Interviewer: The target is an HK97 gp10 family phage protein from Azospirillum, possibly one domain of it: MKIVGRISGDLKELMNTRFDEIADAARAAVRSASEGLQAELRRQTVAAGLGSGLEKAWRLDLYPKISRRRTLRPAGLVYSKATRLHDAFDNGETITARGGKWLAIPLPAAKAAGLDKSPMRDDSRRASPMPAKWSNVVAATSKFGALRFVPIGNGARALLVADGKARGDTLARGGAGRATSIPLFLLVKRVRGRKLLDLAAAAKQAEAQLVANLSNILGR

The starting minibinder is: MRFVFNGYIMFLEALRKVLIKEGKDDPEIIKELDELIEKEKEEFEKEYEESEDSDLPPPSYRE

Co-folded model of the target and the binder:
Amino acid sequence: MKIVGRISGDLKELMNTRFDEIADAARAAVRSASEGLQAELRRQTVAAGLGSGLEKAWRLDLYPKISRRRTLRPAGLVYSKATRLHDAFDNGETITARGGKWLAIPLPAAKAAGLDKSPMRDDSRRASPMPAKWSNVVAATSKFGALRFVPIGNGARALLVADGKARGDTLARGGAGRATSIPLFLLVKRVRGRKLLDLAAAAKQAEAQLVANLSNILGR
Amino acid sequence: MRFVFNGYIMFLEALRKVLIKEGKDDPEIIKELDELIEKEKEEFEKEYEESEDSDLPPPSYRE
Repeated sequence: MKIVGRISGDLKELMNTRFDEIADAARAAVRSASEGLQAELRRQTVAAGLGSGLEKAWRLDLYPKISRRRTLRPAGLVYSKATRLHDAFDNGETITARGGKWLAIPLPAAKAAGLDKSPMRDDSRRASPMPAKWSNVVAATSKFGALRFVPIGNGARALLVADGKARGDTLARGGAGRATSIPLFLLVKRVRGRKLLDLAAAAKQAEAQLVANLSNILGR
Repeated sequence: MRFVFNGYIMFLEALRKVLIKEGKDDPEIIKELDELIEKEKEEFEKEYEESEDSDLPPPSYRE
């Protein structure tokens, strides 16, 4: 490739004179912008009430991985491990369960039992063969046995209920105690999405700040 | 969704701003710099499209 002209010569002289300074500054600026974007996306996610699972799904990779290698070509990647859900709340998209399936929303008793640790996922994003800890309902069946499906409305929603006998503050399968039923999950076909995130604005601001920071360093 | 900060392209854009701020923005110099920025953006996008893993930056940036 040929870039012939005054700017190529000036750039070469700048590189020869200030390489270590410029390389260190570029890496620091990319790191700062990437960390700032990740933090802002996580802040938006928490402020929108979307839970720690979706908050932690914002990830960051910096390049080169060898932290002391100097380069004029550093890069930062900020990305989502829950792209469909993050996109849905950026666009206001309704999240719909795949045909014949349900989205399971933990109710207070399930939350108290620690059965809310997996993020809600639609079926189109469930391709991974993950262990039971990725399904709150599967975890609940390990703890309480089979859950009873109780349709409500005209079948548009349902409950998953644990049946058993109360013994103190525990629900036991079989044994002594008064019979009781505890709803653990609300099953819905869709969750109405609203625009709660603004990903493009956050990215644009982070990019502008990166360029501004580099400009200040170069103008010294 | 994925956001990539390309450090070299950002450096060239920062240089452009500094030239304007310091009154060193001769139209021919800015034209050459803009052509360089566009070339680097095109090469980055091409390299990214050829990557087997689109979640990673191009190979030239992975070291």

Where do they meet?

Designer: The binder's strand pairs with the target strand carrying Gly76, Val78 and Ser80. Its first helix lies against the target helix around Val211 and Leu218, while its second helix and tail approach the target's Arg73. Structures and outcomes alike are computed rather than measured, with each effect drawn from comparing predicted interfaces.

Interviewer: The first candidate makes the binder substitutions F3L, A14V and K39F. What do the original residues touch?

Designer: Phe3 rests on the target's Leu37, Leu41, Leu199 and Ala203, Ala14 on its Leu214 and Ser215, and Lys39 has no steady partner. Predicted affinity falls sharply, so the start remains the running best. No reliable pose emerges. Valine may crowd the meeting helices, but no single cause can be separated.

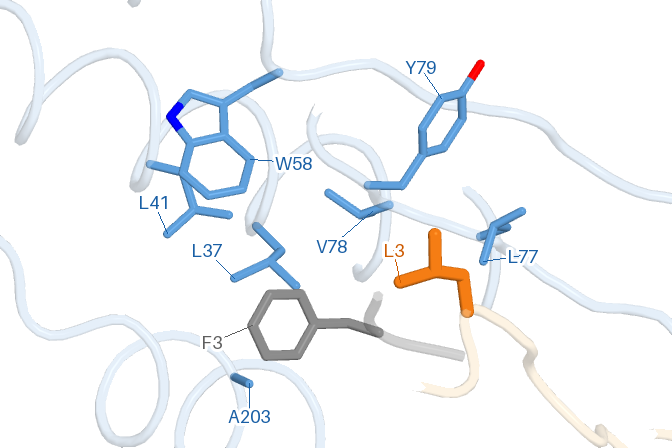
F3L is overlaid on the earlier pose near Leu37, Leu41 and Ala203, with the old side chain gray, the new orange and target residues blue. These views use one predicted model apiece and draw its polar contacts as dashes; the description keeps to bonds found in a majority of the models.

Interviewer: What about Y8F with F11L?

Designer: In the first helix, Tyr8 touches the target's Leu72 and Arg73, and Phe11 its Leu14, Ile22 and Leu218. Predicted affinity rises, and both carry forward. Phe8 keeps the same partners, while the binder's Leu11 trades target Leu14 for Met15, Leu72 and Leu214. Branched leucine may fit this hydrophobic hollow better than a flat ring.

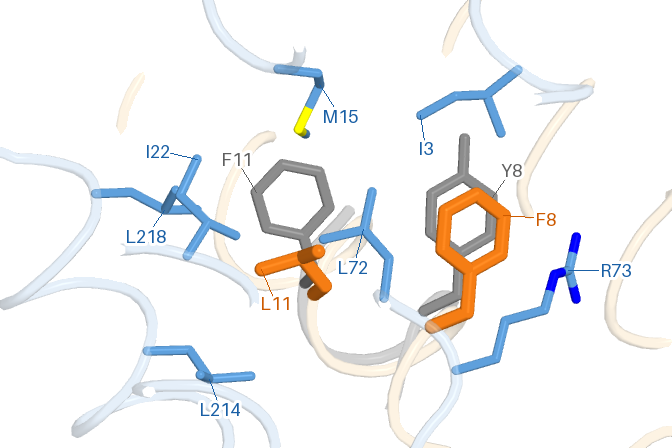
F11L and Y8F appear with target Met15, Ile22, Leu72, Arg73 and Leu214.

Interviewer: And F5L, E13L and E43K?

Designer: The strand's Phe5 lies among the target's Ala33, Ser34, Leu37, Ala206, Glu207 and Leu210. Glu13 touches target Val211, and Glu43 has no lasting contact. The set is predicted to be advantageous and joins the running best. Leu5 gives up Leu37 and Leu210 but keeps its backbone hydrogen bond to Gly76. Leu13 plausibly suits nonpolar Val211 and removes an acid near Glu207. Lys43 lands near the like-charged target Arg73, so it may be a passenger.

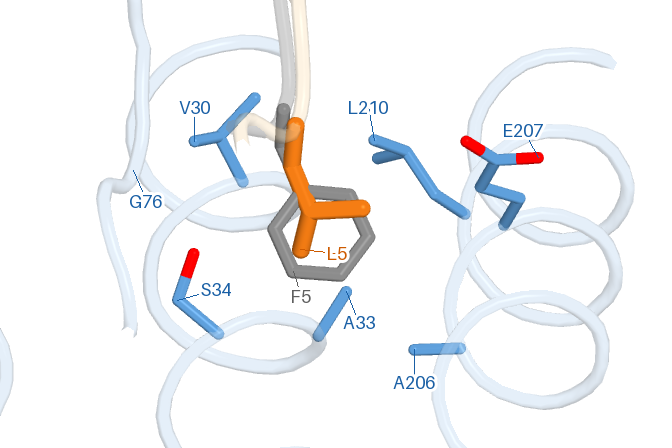
F5L is shown among target Ala33, Ser34, Ala206 and Glu207.

Interviewer: How does L11F fare with S60P?

Designer: The binder's Leu11 occupies that hollow, and Ser60 in the tail has no regular partner. Predicted affinity is about the same, so neither is kept. Phe11 retains every target neighbor except Leu214, and Pro60 finds none. Any advantage of leucine therefore seems to depend on context.

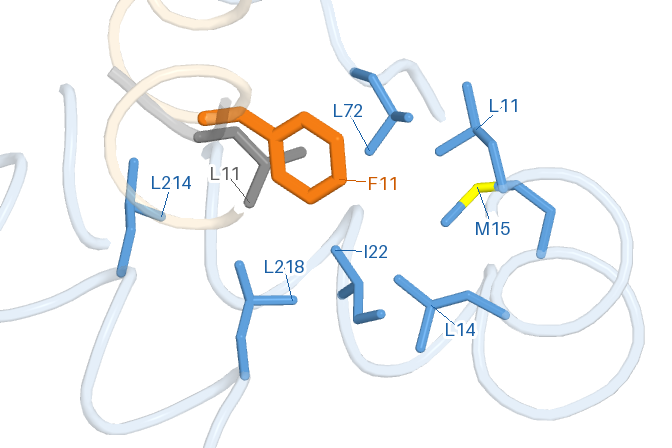
L11F appears beside target Met15, Ile22, Leu72 and Leu218.

Interviewer: Suppose L5F, L11F and L13E come together.

Designer: These replace the leucines facing the target's Ala33, Ile22 and Val211, respectively. Predicted affinity is lower, and the leucines stay. Phe5 regains target Leu37 and Leu210, Phe11 loses Met15, Leu72 and Leu214, and Glu13 sits close to Glu207. Repulsion between those acids could contribute, though the effects are entangled.

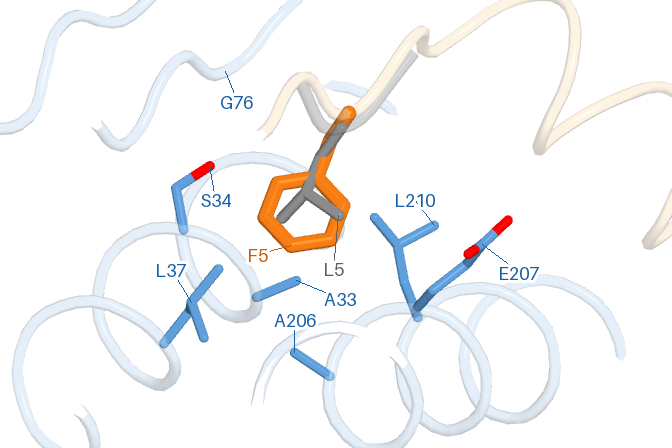
L5F is drawn with target Ala33, Leu37, Ala206 and Leu210.

Interviewer: What happens with L5N, V18E and E32K?

Designer: Leu5 contacts the target's Ala33, Ser34, Ala206 and Glu207, and Val18 its Ser215 and Gly219. Glu32, in the second helix, touches target Val4 and hydrogen-bonds to the backbone of Ile7. The trio is predicted to be severely damaging and is dropped. Asn5 hydrogen-bonds to Ser34 but leaves both alanines, Glu18 puts charge against Leu218, and Lys32 loses its partners. Polar groups on nonpolar surfaces probably cost more to strip of water than they return.

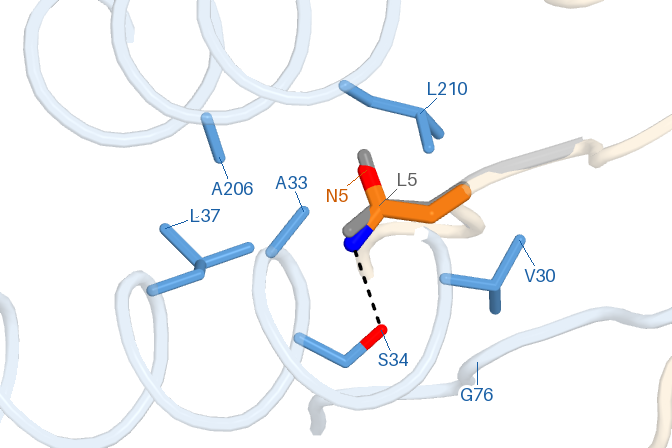
L5N is shown near target Ser34, Gly76 and Leu210.

Interviewer: And M1Q with E28M?

Designer: Met1 touches the target's Trp58, Thr83, Asp87 and Leu199, while Glu28 forms a salt bridge with its Arg6. Both changes together are predicted to be tolerated, and the running best stands. Gln1 loses Trp58 but hydrogen-bonds to Asp87, perhaps an even exchange. Met28 gives up the salt bridge, which looks dispensable.

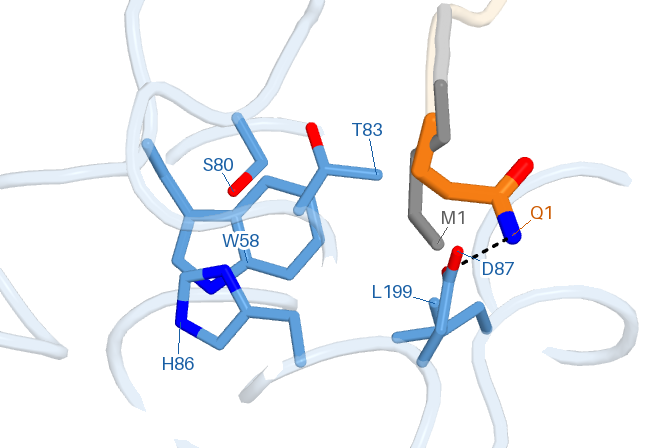
M1Q appears with target Trp58, Thr83, Asp87 and Leu199.

Interviewer: Where do V4R and E32D lead?

Designer: The binder's Val4 only grazes the target's Gly76, Leu77 and Glu207, and Glu32 holds the backbone of its Ile7. Predicted affinity falls, so both are discarded. Arg4 remains peripheral, while the shorter Asp32 bonds to the backbone of target Val4 instead. That shift, or losing a strand-favoring valine, might matter, but the contacts leave it unexplained.

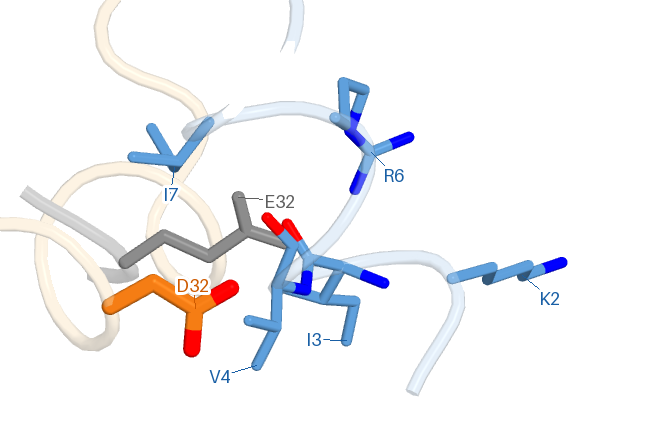
E32D is drawn beside target Ile3, Val4 and Ile7.

Interviewer: What do F3Y and L15A do?

Designer: Phe3 occupies its pocket, now including target Trp58, while the binder's Leu15 brushes the target's Leu11, Leu14 and Leu218. Predicted affinity holds steady, and neither is adopted. Tyr3 gains a hydrogen bond to target Glu207 but loses Leu41, Trp58 and Leu199. Ala15 just skims Leu218. Neither original side chain appears essential.

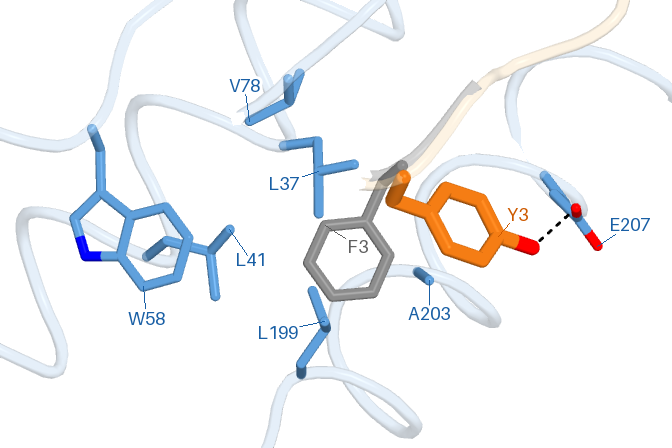
F3Y is shown with target Leu37, Ala203 and Glu207.

Interviewer: Then take L11F with L15I.

Designer: The binder's Leu11 sits in its hollow, with Leu15 at the edge one helical turn away. The pair is predicted to be damaging and is left behind. Phe11 touches the target's Leu11, Ile22 and Leu218 but misses Met15, Leu72 and Leu214, and Ile15 makes little contact. Since L11F is tolerated alongside S60P, the neighboring isoleucine may affect how the ring settles.

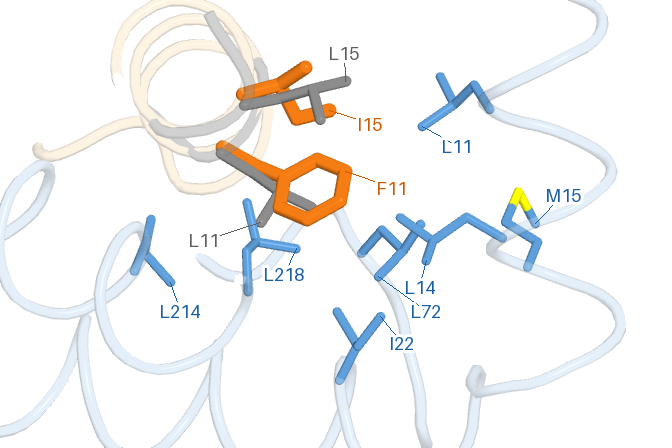
L11F and L15I appear near target Leu11, Ile22 and Leu218.

Interviewer: How about L5Q and F8M?

Designer: Leu5 lies between the target's Ala33 and Ala206, and Phe8 against its Leu72 and Arg73. Predicted affinity is lower, leaving the running best in place. Met8 keeps both partners, whereas Gln5 retains only Ser34 and the backbone bond to Gly76. As with asparagine, an amide seems poorly matched to this largely nonpolar spot, though it is never changed alone.

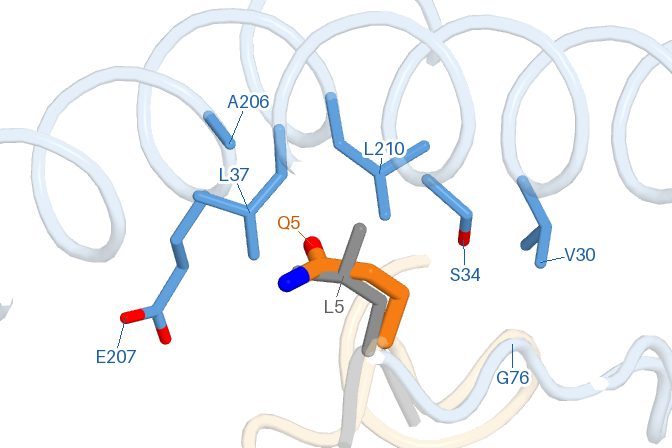
L5Q is drawn among target Ser34, Gly76 and Ala206.

Interviewer: In the tail, what comes of S60D and Y61F?

Designer: Ser60 is unengaged, and Tyr61 rests on the target's Arg73, Pro74 and Ala75. Predicted affinity is essentially unchanged, so neither carries forward. Asp60 forms a salt bridge with Arg73, and Phe61 shifts to target Tyr63 and Ala75. A salt bridge from a loop may be worth little, or lost packing may offset it.

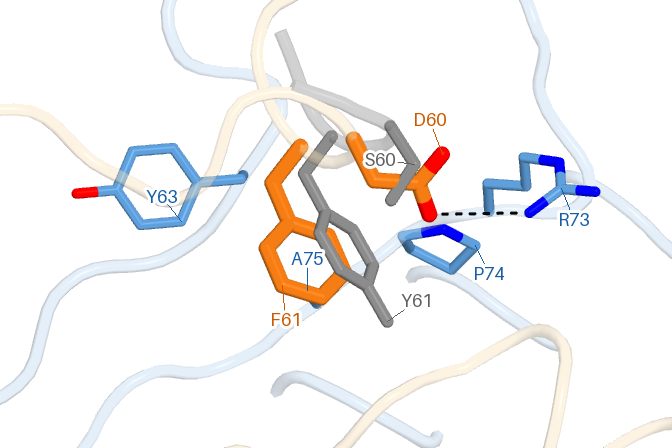
Y61F and S60D appear with target Tyr63, Arg73, Pro74 and Ala75.

Interviewer: And F8Y with E28F?

Designer: Phe8 contacts the target's Leu72 and Arg73, and Glu28 pairs with its Arg6. The substitutions are predicted to be tolerated but aren't retained. Tyr8 has the same neighbors, and Phe28 has no steady ones. The hydroxyl seems unimportant, and the salt bridge again looks optional.

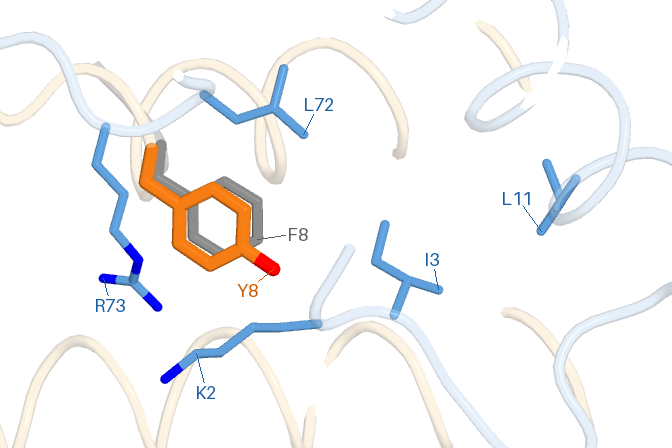
F8Y is shown beside target Leu72 and Arg73.

Interviewer: What follows from F3A and E22Q?

Designer: Phe3 contacts the target's Leu37, Leu41, Trp58, Leu199 and Ala203, while Glu22 hardly reaches its Gly219. Predicted affinity is higher, and this becomes the running best. Ala3 keeps only the backbone hydrogen bond to target Val78, Gln22 stays marginal, and the binder's Met1 gains target Asp90. The contacts don't explain the gain. Less bulk might let the strand settle, or removing Glu22's charge might help.

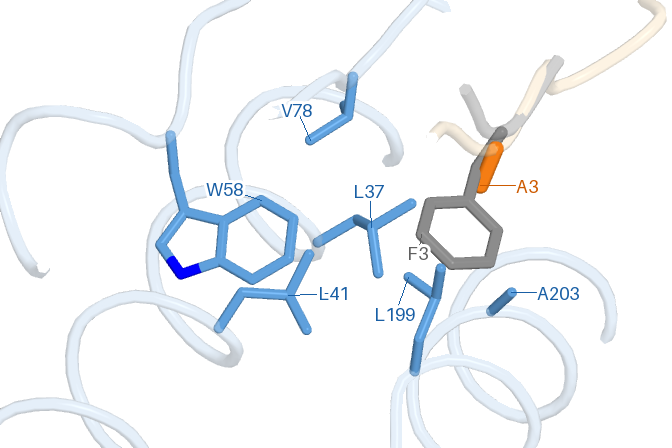
F3A appears with target Leu37, Leu41, Trp58 and Val78.

Interviewer: What about M1F, K17Y and E40Q?

Designer: Met1 spans the target's Trp58, Thr83, His86, Asp87, Asp90 and Leu199. Lys17 grazes its Val211 and Ser215, and Glu40 forms a salt bridge with its Arg73. Predicted affinity falls, so none is kept. Phe1 gains Leu41 but abandons the helix from Thr83 to Asp90, Tyr17 leans on Ser215, and Gln40 offers Arg73 only a hydrogen bond. Lost reach and lost charge pairing are both plausible causes.

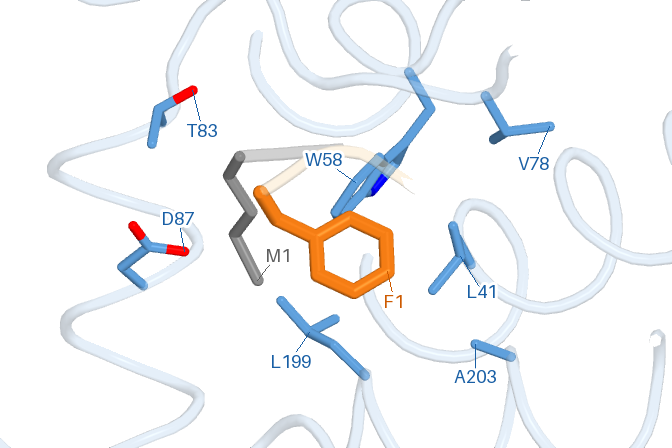
M1F is drawn near target Leu41, Trp58, Thr83 and Leu199.

Interviewer: Which design is best overall?

Designer: The one combining F3A, F5L, Y8F, F11L, E13L, E22Q and E43K. Its modelled interface is confident, and its predicted affinity is much higher than the start's. Its sequence is: MRAVLNGFIMLLLALRKVLIKQGKDDPEIIKELDELIEKEKEKFEKEYEESEDSDLPPPSYRE

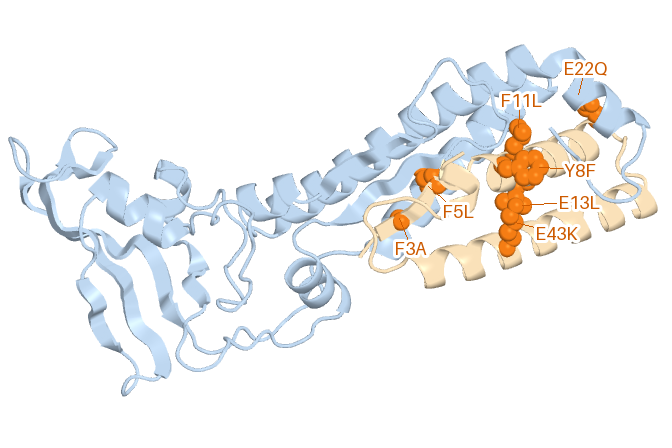
The final complex shows the target in pale blue and the binder in pale orange, with side chains that differ from the start as orange spheres.

Interviewer: So what does this target want from a binder?

Designer: The predictions favor a strand whose backbone pairs with the target's Gly76, Val78 and Ser80, with a flexible residue at binder position 1 and leucine at 5. Alanine suffices at 3. On the first helix, they favor either aromatic ring at 8, leucines at 11 and 13, and nonpolar Met10, Ala14 and Val18 facing the target helix from Glu207 to Gly219. The binder's Glu32 and Glu40 are worth retaining near target Ile7 and Arg73.

They lean against amides at binder position 5, acids at 13 or 18, and extra bulk at 14, although each warning comes from combined substitutions. Throughout, more contacts don't reliably mean higher predicted affinity.